Side-chain swaps in a nanobody directed at an ArsR regulatory protein

The target is the regulatory protein ArsR from Bacteroidota, or possibly one domain of it. The site is a largely helical surface bearing both charged and hydrophobic side chains.

Target sequence: MRNTKVGINPEKLEAASELLRALAHPLRLQIIDFIDQSDAINVNKIYNTLKLEQSITSQHLRVLRTTDLVSTERDGKFIHYRVDYDKIDQTVKAIRNFLKK

Starting nanobody: QVQLQESGGGLVQAGGSLRLSCAASGTLSSFRAVGWYRQAPGKERELVAGIAGPGGTSYADSVKGRFTISRDNAKNTVYLQMNSLKPEDTAVYYCAVYRSLLSFLFDENAYWGQGTQVTVSS

Co-folded model of the target and the binder:
């Protein structure tokens, strides 16, 4: 949906579309829930516990990270993932306002 | 005995303040998210404020800047500080507790309080 004449900033429209696409995947939602319950976790724990292939898990985490639904922090030589709770709350508000009808 | 105890409602004049509390016990003491909802007569229930995890917060546009949601993990209690109250804020306020972020995202499997009446007189 590029260069539409709908009166919305094109960059905001693309960002909103990517966020909605990131949340419209059952496995990514399961990954978010697991990271929340684990309170910061590395990718090895995610794919081992959820019984996923490492490459698939990394792809989903990249989507979540680029949309700011999760963040990373370095703990020594390991990268830990944490849910971005402000982003989650903003997303819930937006989605529920859209779907309440 | 209920596992959710709401309190703090009442009658207040316009411009006043109230602080609602939602205390969780038992299996609900490990909640992951809370939504404060309100329902006025003849209207649909609406999400007023939400808090996820340790501190992510959001607000309906109609209350932003006037209401503040906060969490006290030691007491397993979530508060809604309601300032600059208006007659339009008159409603029954409900605490909805979610045990997972997925439940919060989809508004499913919430555990509801009995509700507390807030009445704002002009």
């Amino acid at each position: 949906m590029r260069n539409t004449k709908v009166g919305i900033n094109p960059e905001k429209l693309e960002a909103a579309s990517e966020l909605l696409r990131a949340l419209a995947h059952p496995l990514r939602l399961q990954i978010i829930d697991f990271i929340d319950q684990s309170d910061a976790i590395n990718v090895n724990k995610i794919y081992n516990t959820l019984k996923l292939e490492q490459s698939i898990t990394s792809q989903h985490l990249r989507v979540l990270r680029t949309t700011d639904l999760v963040s990373t922090e370095r703990d020594g030589k390991f990268i830990h993932y944490r849910v971005d709770y402000d982003k989650i709350d903003q997303t819930v508000k937006a989605i529920r306002n859209f779907l309440k009808k | 005995q209920v596992q959710l105890q709401e309190s703090g409602g009442g009658l207040v004049q316009a411009g006043g303040s109230l602080r609602l509390s939602c205390a969780a016990s038992g299996t609900l003491s490990s909640f992951r998210a809370v939504g404060w909802y309100r329902q006025a007569p003849g209207k649909e229930r609406e999400l007023v404020a939400g808090i996820a995890g340790p501190g992510g917060t959001s607000y309906a546009d109609s209350v932003k800047g006037r209401f503040t949601i906060s969490r006290d993990n030691a007491k397993n209690t979530v508060y809604l500080q309601m300032n600059s109250l208006k007659p339009e804020d008159t409603a029954v306020y409900y605490c909805a507790v979610y045990r997972s972020l997925l439940s919060f995202l989809f508004d499913e499997n919430a555990y509801w309080g009995q509700g507390t009446q807030v009445t704002v007189s002009s």

All structures and effects on binding are computed estimates, untested by experiment. Numbering runs sequentially along each chain, not by an antibody scheme. Each variant is built on and compared with the best so far, called the working design.

The first swap is Leu101 to Phe in CDR3. The starting nanobody has no reliable placement on the target, so Leu101 has no assignable partners. The variant's affinity probably sinks below that of the start. Its placement is also uncertain, leaving no contacts to explain the drop.

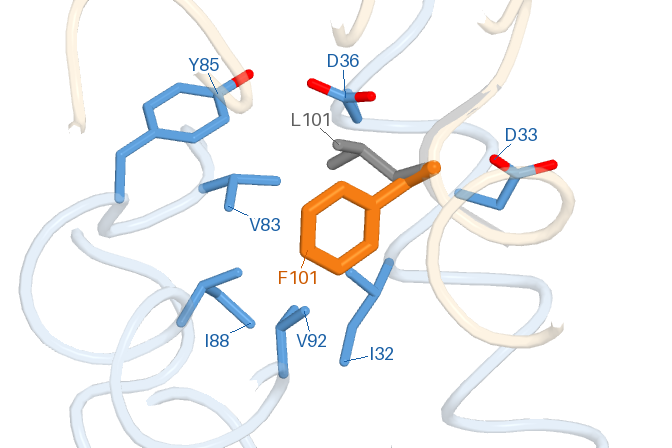
Leu101 to Phe near target Asp33, Tyr85 and Ile88, with the old side chain gray, the new one orange and target residues blue. Dashes in these pictures mark polar contacts in a single prediction; the text counts only contacts that most of the models share.

Ser58 in CDR2, likewise without known partners, changes to Lys. The modeled complex appears far more stable, and this becomes the working design. The nanobody now has a defined position, with Lys58 forming a salt bridge to target Asp89. That charge pair plausibly anchors it.

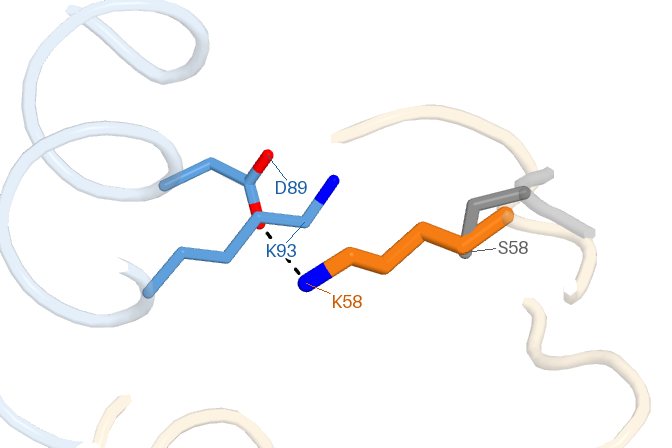
Ser58 to Lys beside target Asp89 and Lys93, with the old binder laid onto the new pose.

Phe106 in CDR3, which rests against target Val92 and Arg96, changes to Tyr. Predicted affinity falls sharply, and Phe stays. The model no longer places the nanobody with confidence. Tyr adds only a hydroxyl, which may be costly to bury against this largely nonpolar patch.

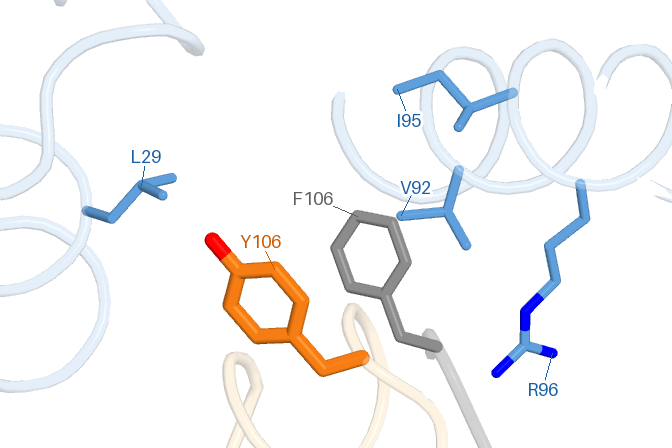
Phe106 to Tyr near target Val92, Ile95 and Arg96.

Ser100 in CDR3 only grazes target Asp33. Swapping it to Leu is predicted to favor binding, and the change is kept. Leu100 packs against Asp33, and the backbones of binder Leu101 and Leu102 gain hydrogen bonds to that residue. The larger side chain seems to seat the loop, even though binder Lys58 now lies near the like-charged target Lys93.

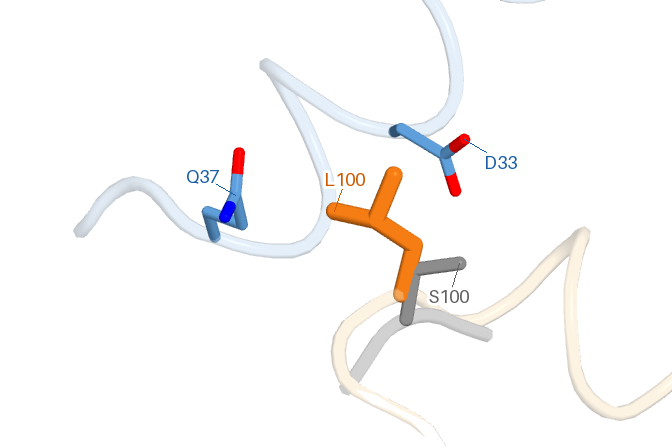
Ser100 to Leu beside target Asp33 and Gln37.

Ala52 in CDR2, which has no consistent contact with the target, changes to Leu. Computed affinity holds steady, so the swap is not adopted. Binder Leu105 picks up packing on target Asp89, but Leu52 itself still makes no lasting contact, which probably explains the tie.

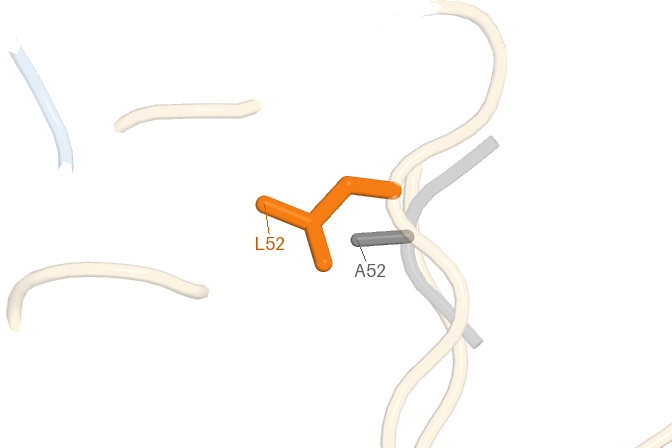
Ala52 to Leu, with no target residue near enough to draw.

One variant combines Gly56 to Lys in CDR2 with Phe106 to Trp and Ala110 to Gly in CDR3. Of the old residues, only Phe106 steadily touches the target, at Val92 and Arg96. Affinity probably rises above that of the working design, and all three swaps carry forward.

Lys56 lies against target Tyr85 and forms a salt bridge with Asp86, Trp106 extends the ring's contacts to Ile95, and Gly110 stays off the interface. Binder Arg32 gains a hydrogen bond to the backbone of target Asp36 and packs on Gln37, while binder Lys58 settles against Asp89, clear of Lys93. Charge pairing and broader packing could both help, but no swap can be credited alone.

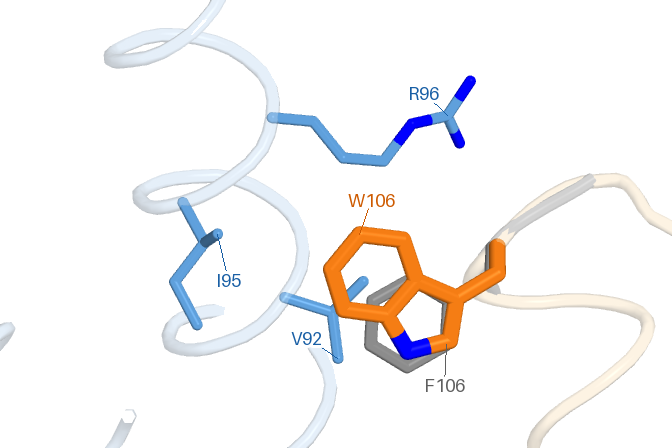
Phe106 to Trp against target Val92, Ile95 and Arg96.

Asp107 in CDR3, in marginal contact with target Arg96, changes to Gly. The modeled complex appears about as stable as before, and Asp is retained. Gly107 is just as peripheral, although the backbone of binder Trp106 gains a hydrogen bond to Arg96. The acidic side chain apparently contributes little.

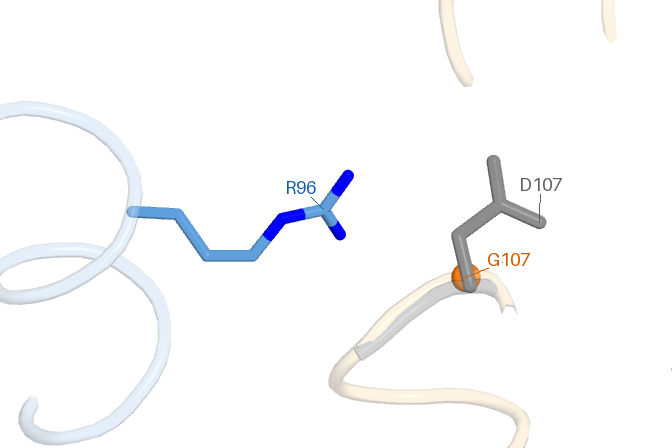
Asp107 to Gly near target Arg96.

The next variant carries Lys58 to Gln, Leu100 to Val and Leu105 to His. Lys58 pairs with target Asp89 and Leu100 leans on Asp33, while Leu105 in CDR3 covers Ile88, Asp89 and Val92 and hydrogen-bonds to Arg96 through its backbone. Predicted affinity drops steeply, and the set is discarded. No dependable pose remains. Removing a charge, shortening a side chain and putting a polar ring on a hydrophobic patch could each contribute.

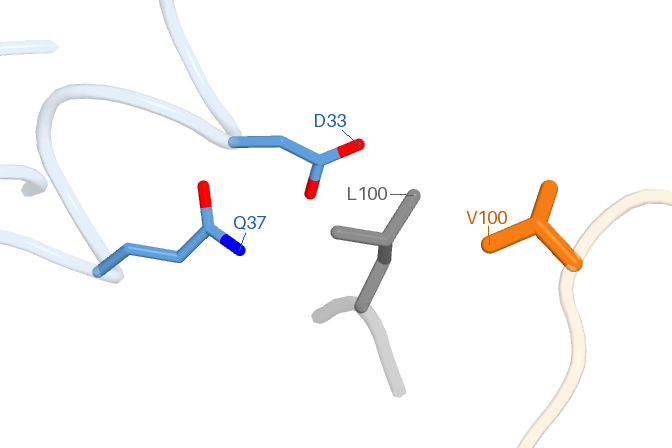
Leu100 to Val near target Asp33 and Gln37, with the variant laid onto the earlier design's pose.

Ala52, still without a steady partner, again changes to Leu, now alongside Lys56, Trp106 and Gly110. Here the swap is predicted to favor binding, and it joins the working design. Leu52 brushes target Tyr85. So light a touch hardly explains the gain, but the contrast with the earlier tie suggests that a swap's value depends on the surrounding sequence.

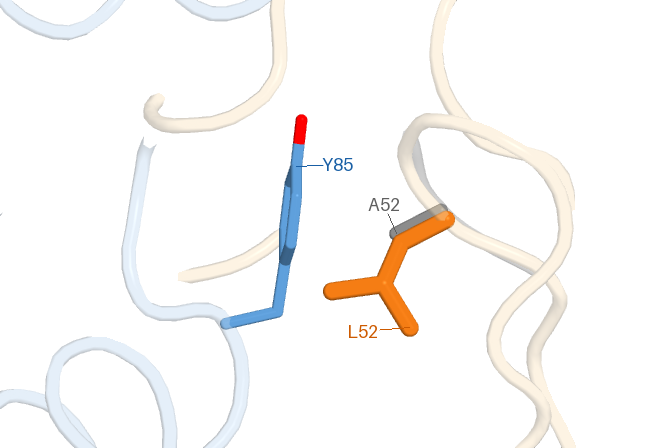
Ala52 to Leu near target Tyr85.

Leu105, lying across target Ile88, Asp89 and Val92, changes to Pro. Computed affinity declines greatly, so Leu stays. Pro105 keeps Val92 and the backbone bond to Arg96 but loses Ile88 and Asp89, and binder Leu101 loses its hydrogen bond to Asp33. Binder Leu52, Leu101 and Trp106 gain packing on target Asp89, Ile88 and Leu99, respectively, without making up the loss. Proline probably both underfills the patch and distorts the loop.

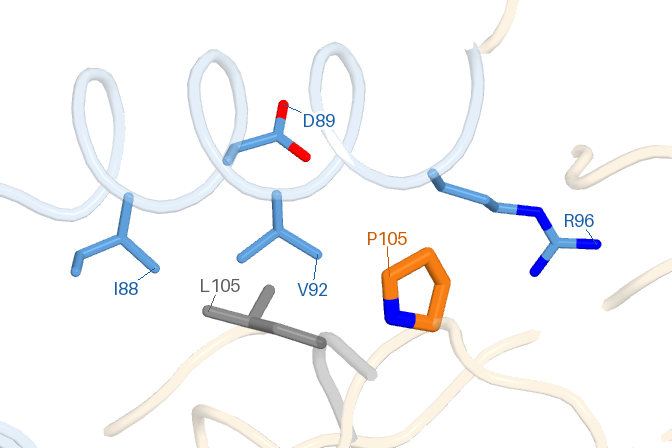
Leu105 to Pro near target Ile88, Asp89, Val92 and Arg96.

Trp106, which spans target Val92, Ile95 and Arg96, changes to Ser. The variant's affinity probably falls below that of the working design, which is unchanged. Ser106 scarcely reaches Val92 and Arg96 and misses Ile95, presumably leaving bare the surface that the ring covers.

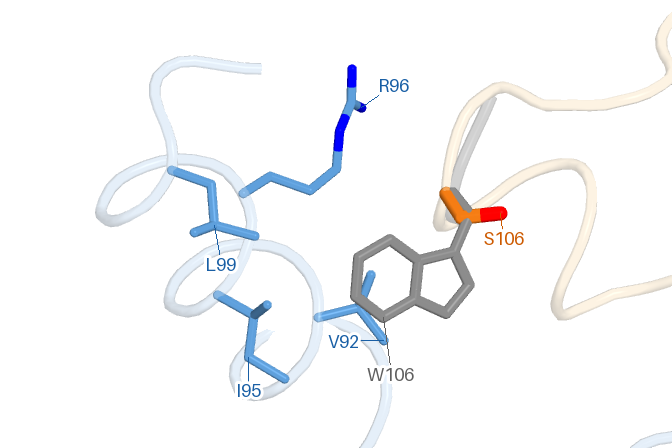
Trp106 to Ser near target Val92, Ile95, Arg96 and Leu99.

Leu105, with its contacts to target Ile88, Asp89 and Val92, next changes to Ile. The modeled complex appears less stable, and the swap is dropped. Ile105 holds Asp89, Val92 and the backbone bond to Arg96 but, like Pro, lets go of Ile88. Reaching that residue seems to depend on shape as well as hydrophobicity.

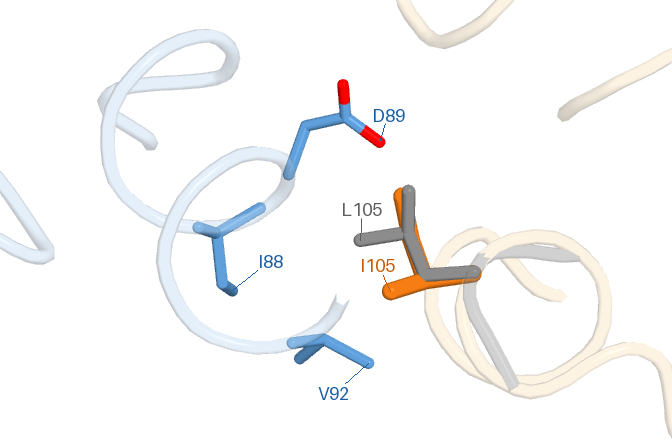
Leu105 to Ile beside target Ile88, Asp89 and Val92.

Leu100, resting on target Asp33, changes to Gly. The prediction is for weaker binding, and Leu remains. Gly100 only skims target Gln37, and binder Leu101 loses its backbone bond to Asp33. Binder Arg32 and Pro54 come away from target Gln37 and Tyr85, although binder Leu52 gains Asp89. These scattered losses suggest that Leu100 steadies the wider interface.

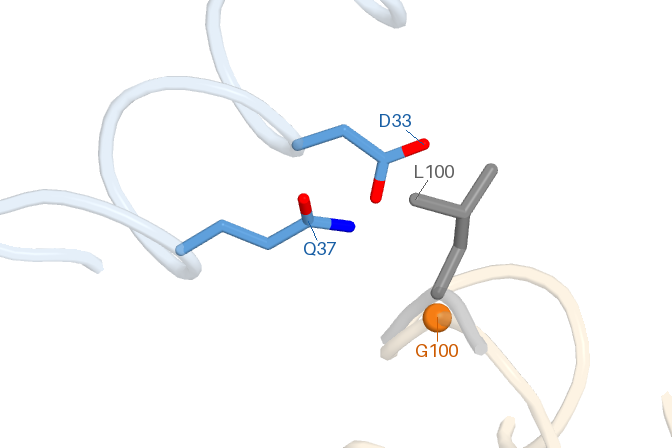
Leu100 to Gly near target Asp33 and Gln37.

Gly53 in CDR2 lightly touches target Asp36 and Tyr85. Swapping it to Trp is predicted to disfavor binding, so Gly is kept. Trp53 packs on Tyr85 and Asp89, but binder Pro54 loses Tyr85, and binder Arg32 loses both Gln37 and its salt bridge to target Asp39. The bulky ring appears to displace more useful contacts than it makes.

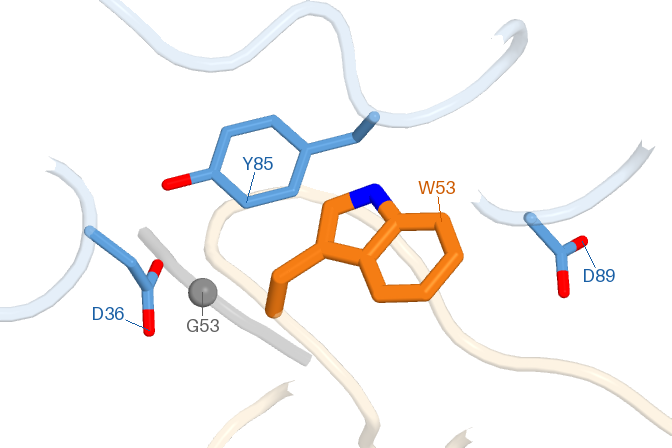
Gly53 to Trp among target Asp36, Tyr85 and Asp89.

Trp106, covering target Val92, Ile95 and Arg96, now changes to Val. Computed affinity declines, and Trp is retained. Like Ser, Val makes only glancing contact with Val92 and Arg96, suggesting that a nonpolar side chain is not enough here unless it is also large.

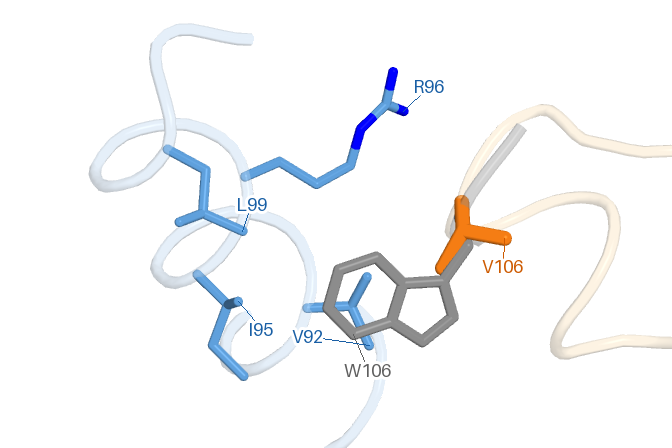
Trp106 to Val near target Val92, Ile95, Arg96 and Leu99.

Leu102 in CDR3 sits among target Leu29, Ile32, Asp33 and Ile88, with its backbone hydrogen-bonded to Asp33. On swapping it to Phe, affinity probably sinks far below that of the working design, and the variant is set aside. Phe102 keeps the same partners, but neighboring Leu101 loses its backbone bond to Asp33. The contacts only partly explain so large a drop; the ring may crowd the pocket and nudge the loop.

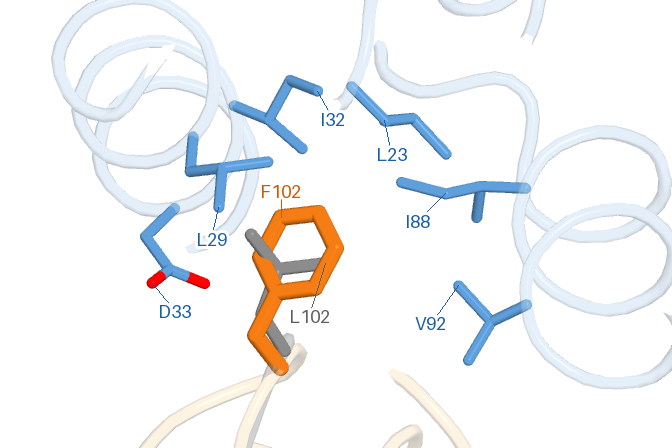
Leu102 to Phe among target Leu29, Ile32, Asp33 and Ile88.

Leu100, packed against target Asp33, changes to Val, this time alone. The modeled complex appears less stable, so Leu stays. Val100 still packs on Asp33, and the contacts offer no clear cause. Together with Ser and Gly, the result suggests that leucine's extra length matters.

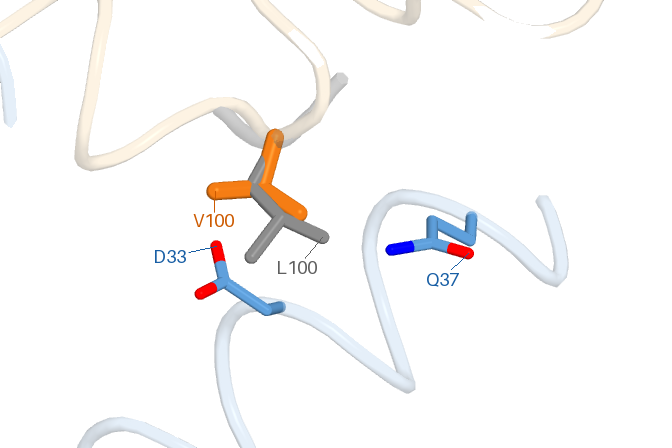
Leu100 to Val beside target Asp33 and Gln37.

Another variant combines Leu52 to Ile, Leu102 to Tyr and Leu105 to Ile. Leu52 grazes target Tyr85, Leu102 fills the pocket of Leu29, Ile32, Asp33 and Ile88, and Leu105 covers Ile88, Asp89 and Val92. Predicted affinity is much lower, and none of the swaps is kept.

The nanobody shifts on the target. Ile52 meets Tyr85 and Ile88, Tyr102 retains only packing on Leu29 and Asp33, and Ile105 moves onto Leu23, Ile88 and Val92. New contacts form, including a hydrogen bond from binder Tyr37 to target Arg96, but binder Arg32, Leu101 and Trp106 lose their links to target Asp39, Asp33 and Val92, respectively. A ring at 102 may again fit poorly, though the swaps cannot be separated here.

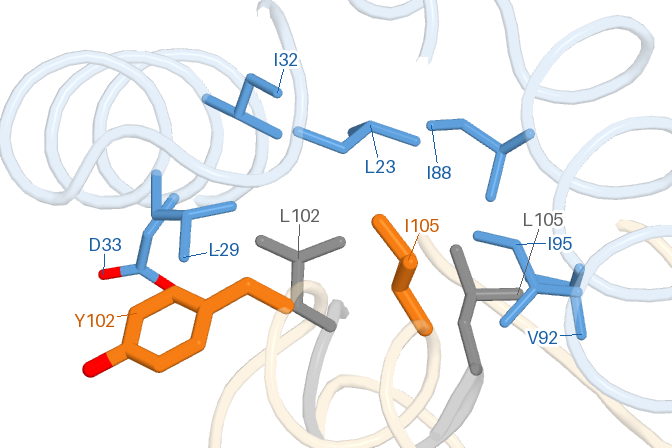
Leu102 to Tyr and Leu105 to Ile near target Leu23, Leu29, Ile88 and Val92.

The best design overall carries Ala52 to Leu, Gly56 to Lys, Ser58 to Lys, Ser100 to Leu, Phe106 to Trp and Ala110 to Gly. It is predicted to bind far better than the start, with a confidently modeled interface.

Final nanobody: QVQLQESGGGLVQAGGSLRLSCAASGTLSSFRAVGWYRQAPGKERELVAGILGPGKTKYADSVKGRFTISRDNAKNTVYLQMNSLKPEDTAVYYCAVYRLLLSFLWDENGYWGQGTQVTVSS

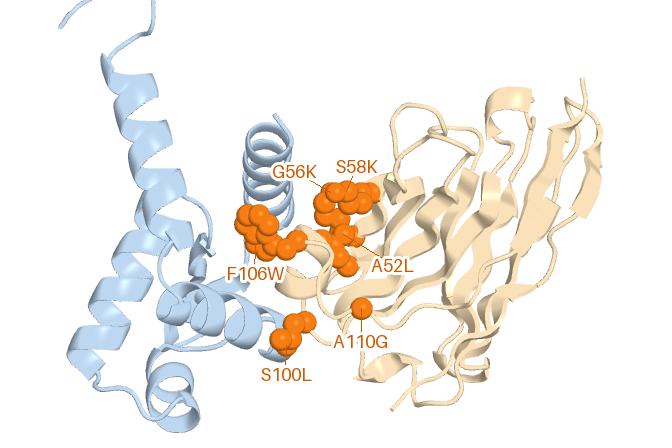
The whole final complex, with the target pale blue, the binder pale orange and side chains that differ from the start as orange spheres.

The predictions favor a hydrophobic CDR3 flanked by positive charges. Leucine suits binder position 102 in the pocket of target Leu29, Ile32 and Ile88, position 105 over Ile88 and Val92, and position 100 against Asp33, where it seems to support the loop's backbone hydrogen bonds. Binder Leu101 also lies against target Asp36 and Tyr85. Position 106 favors a large aromatic, with Trp spanning target Val92, Ile95 and Arg96. Around this core, binder Lys58 pairs with target Asp89, Lys56 with Asp86, and Arg32 with Asp36 and Asp39, while binder Pro54 rests on target Tyr85 and Leu52 helps in this setting.

The models disfavor rings at binder position 102, Tyr or small residues at 106, Pro or Ile at 105, shorter side chains at 100 and Trp at 53. Added packing is not expected to help when it costs the backbone bonds to target Asp33 or the surrounding salt bridges.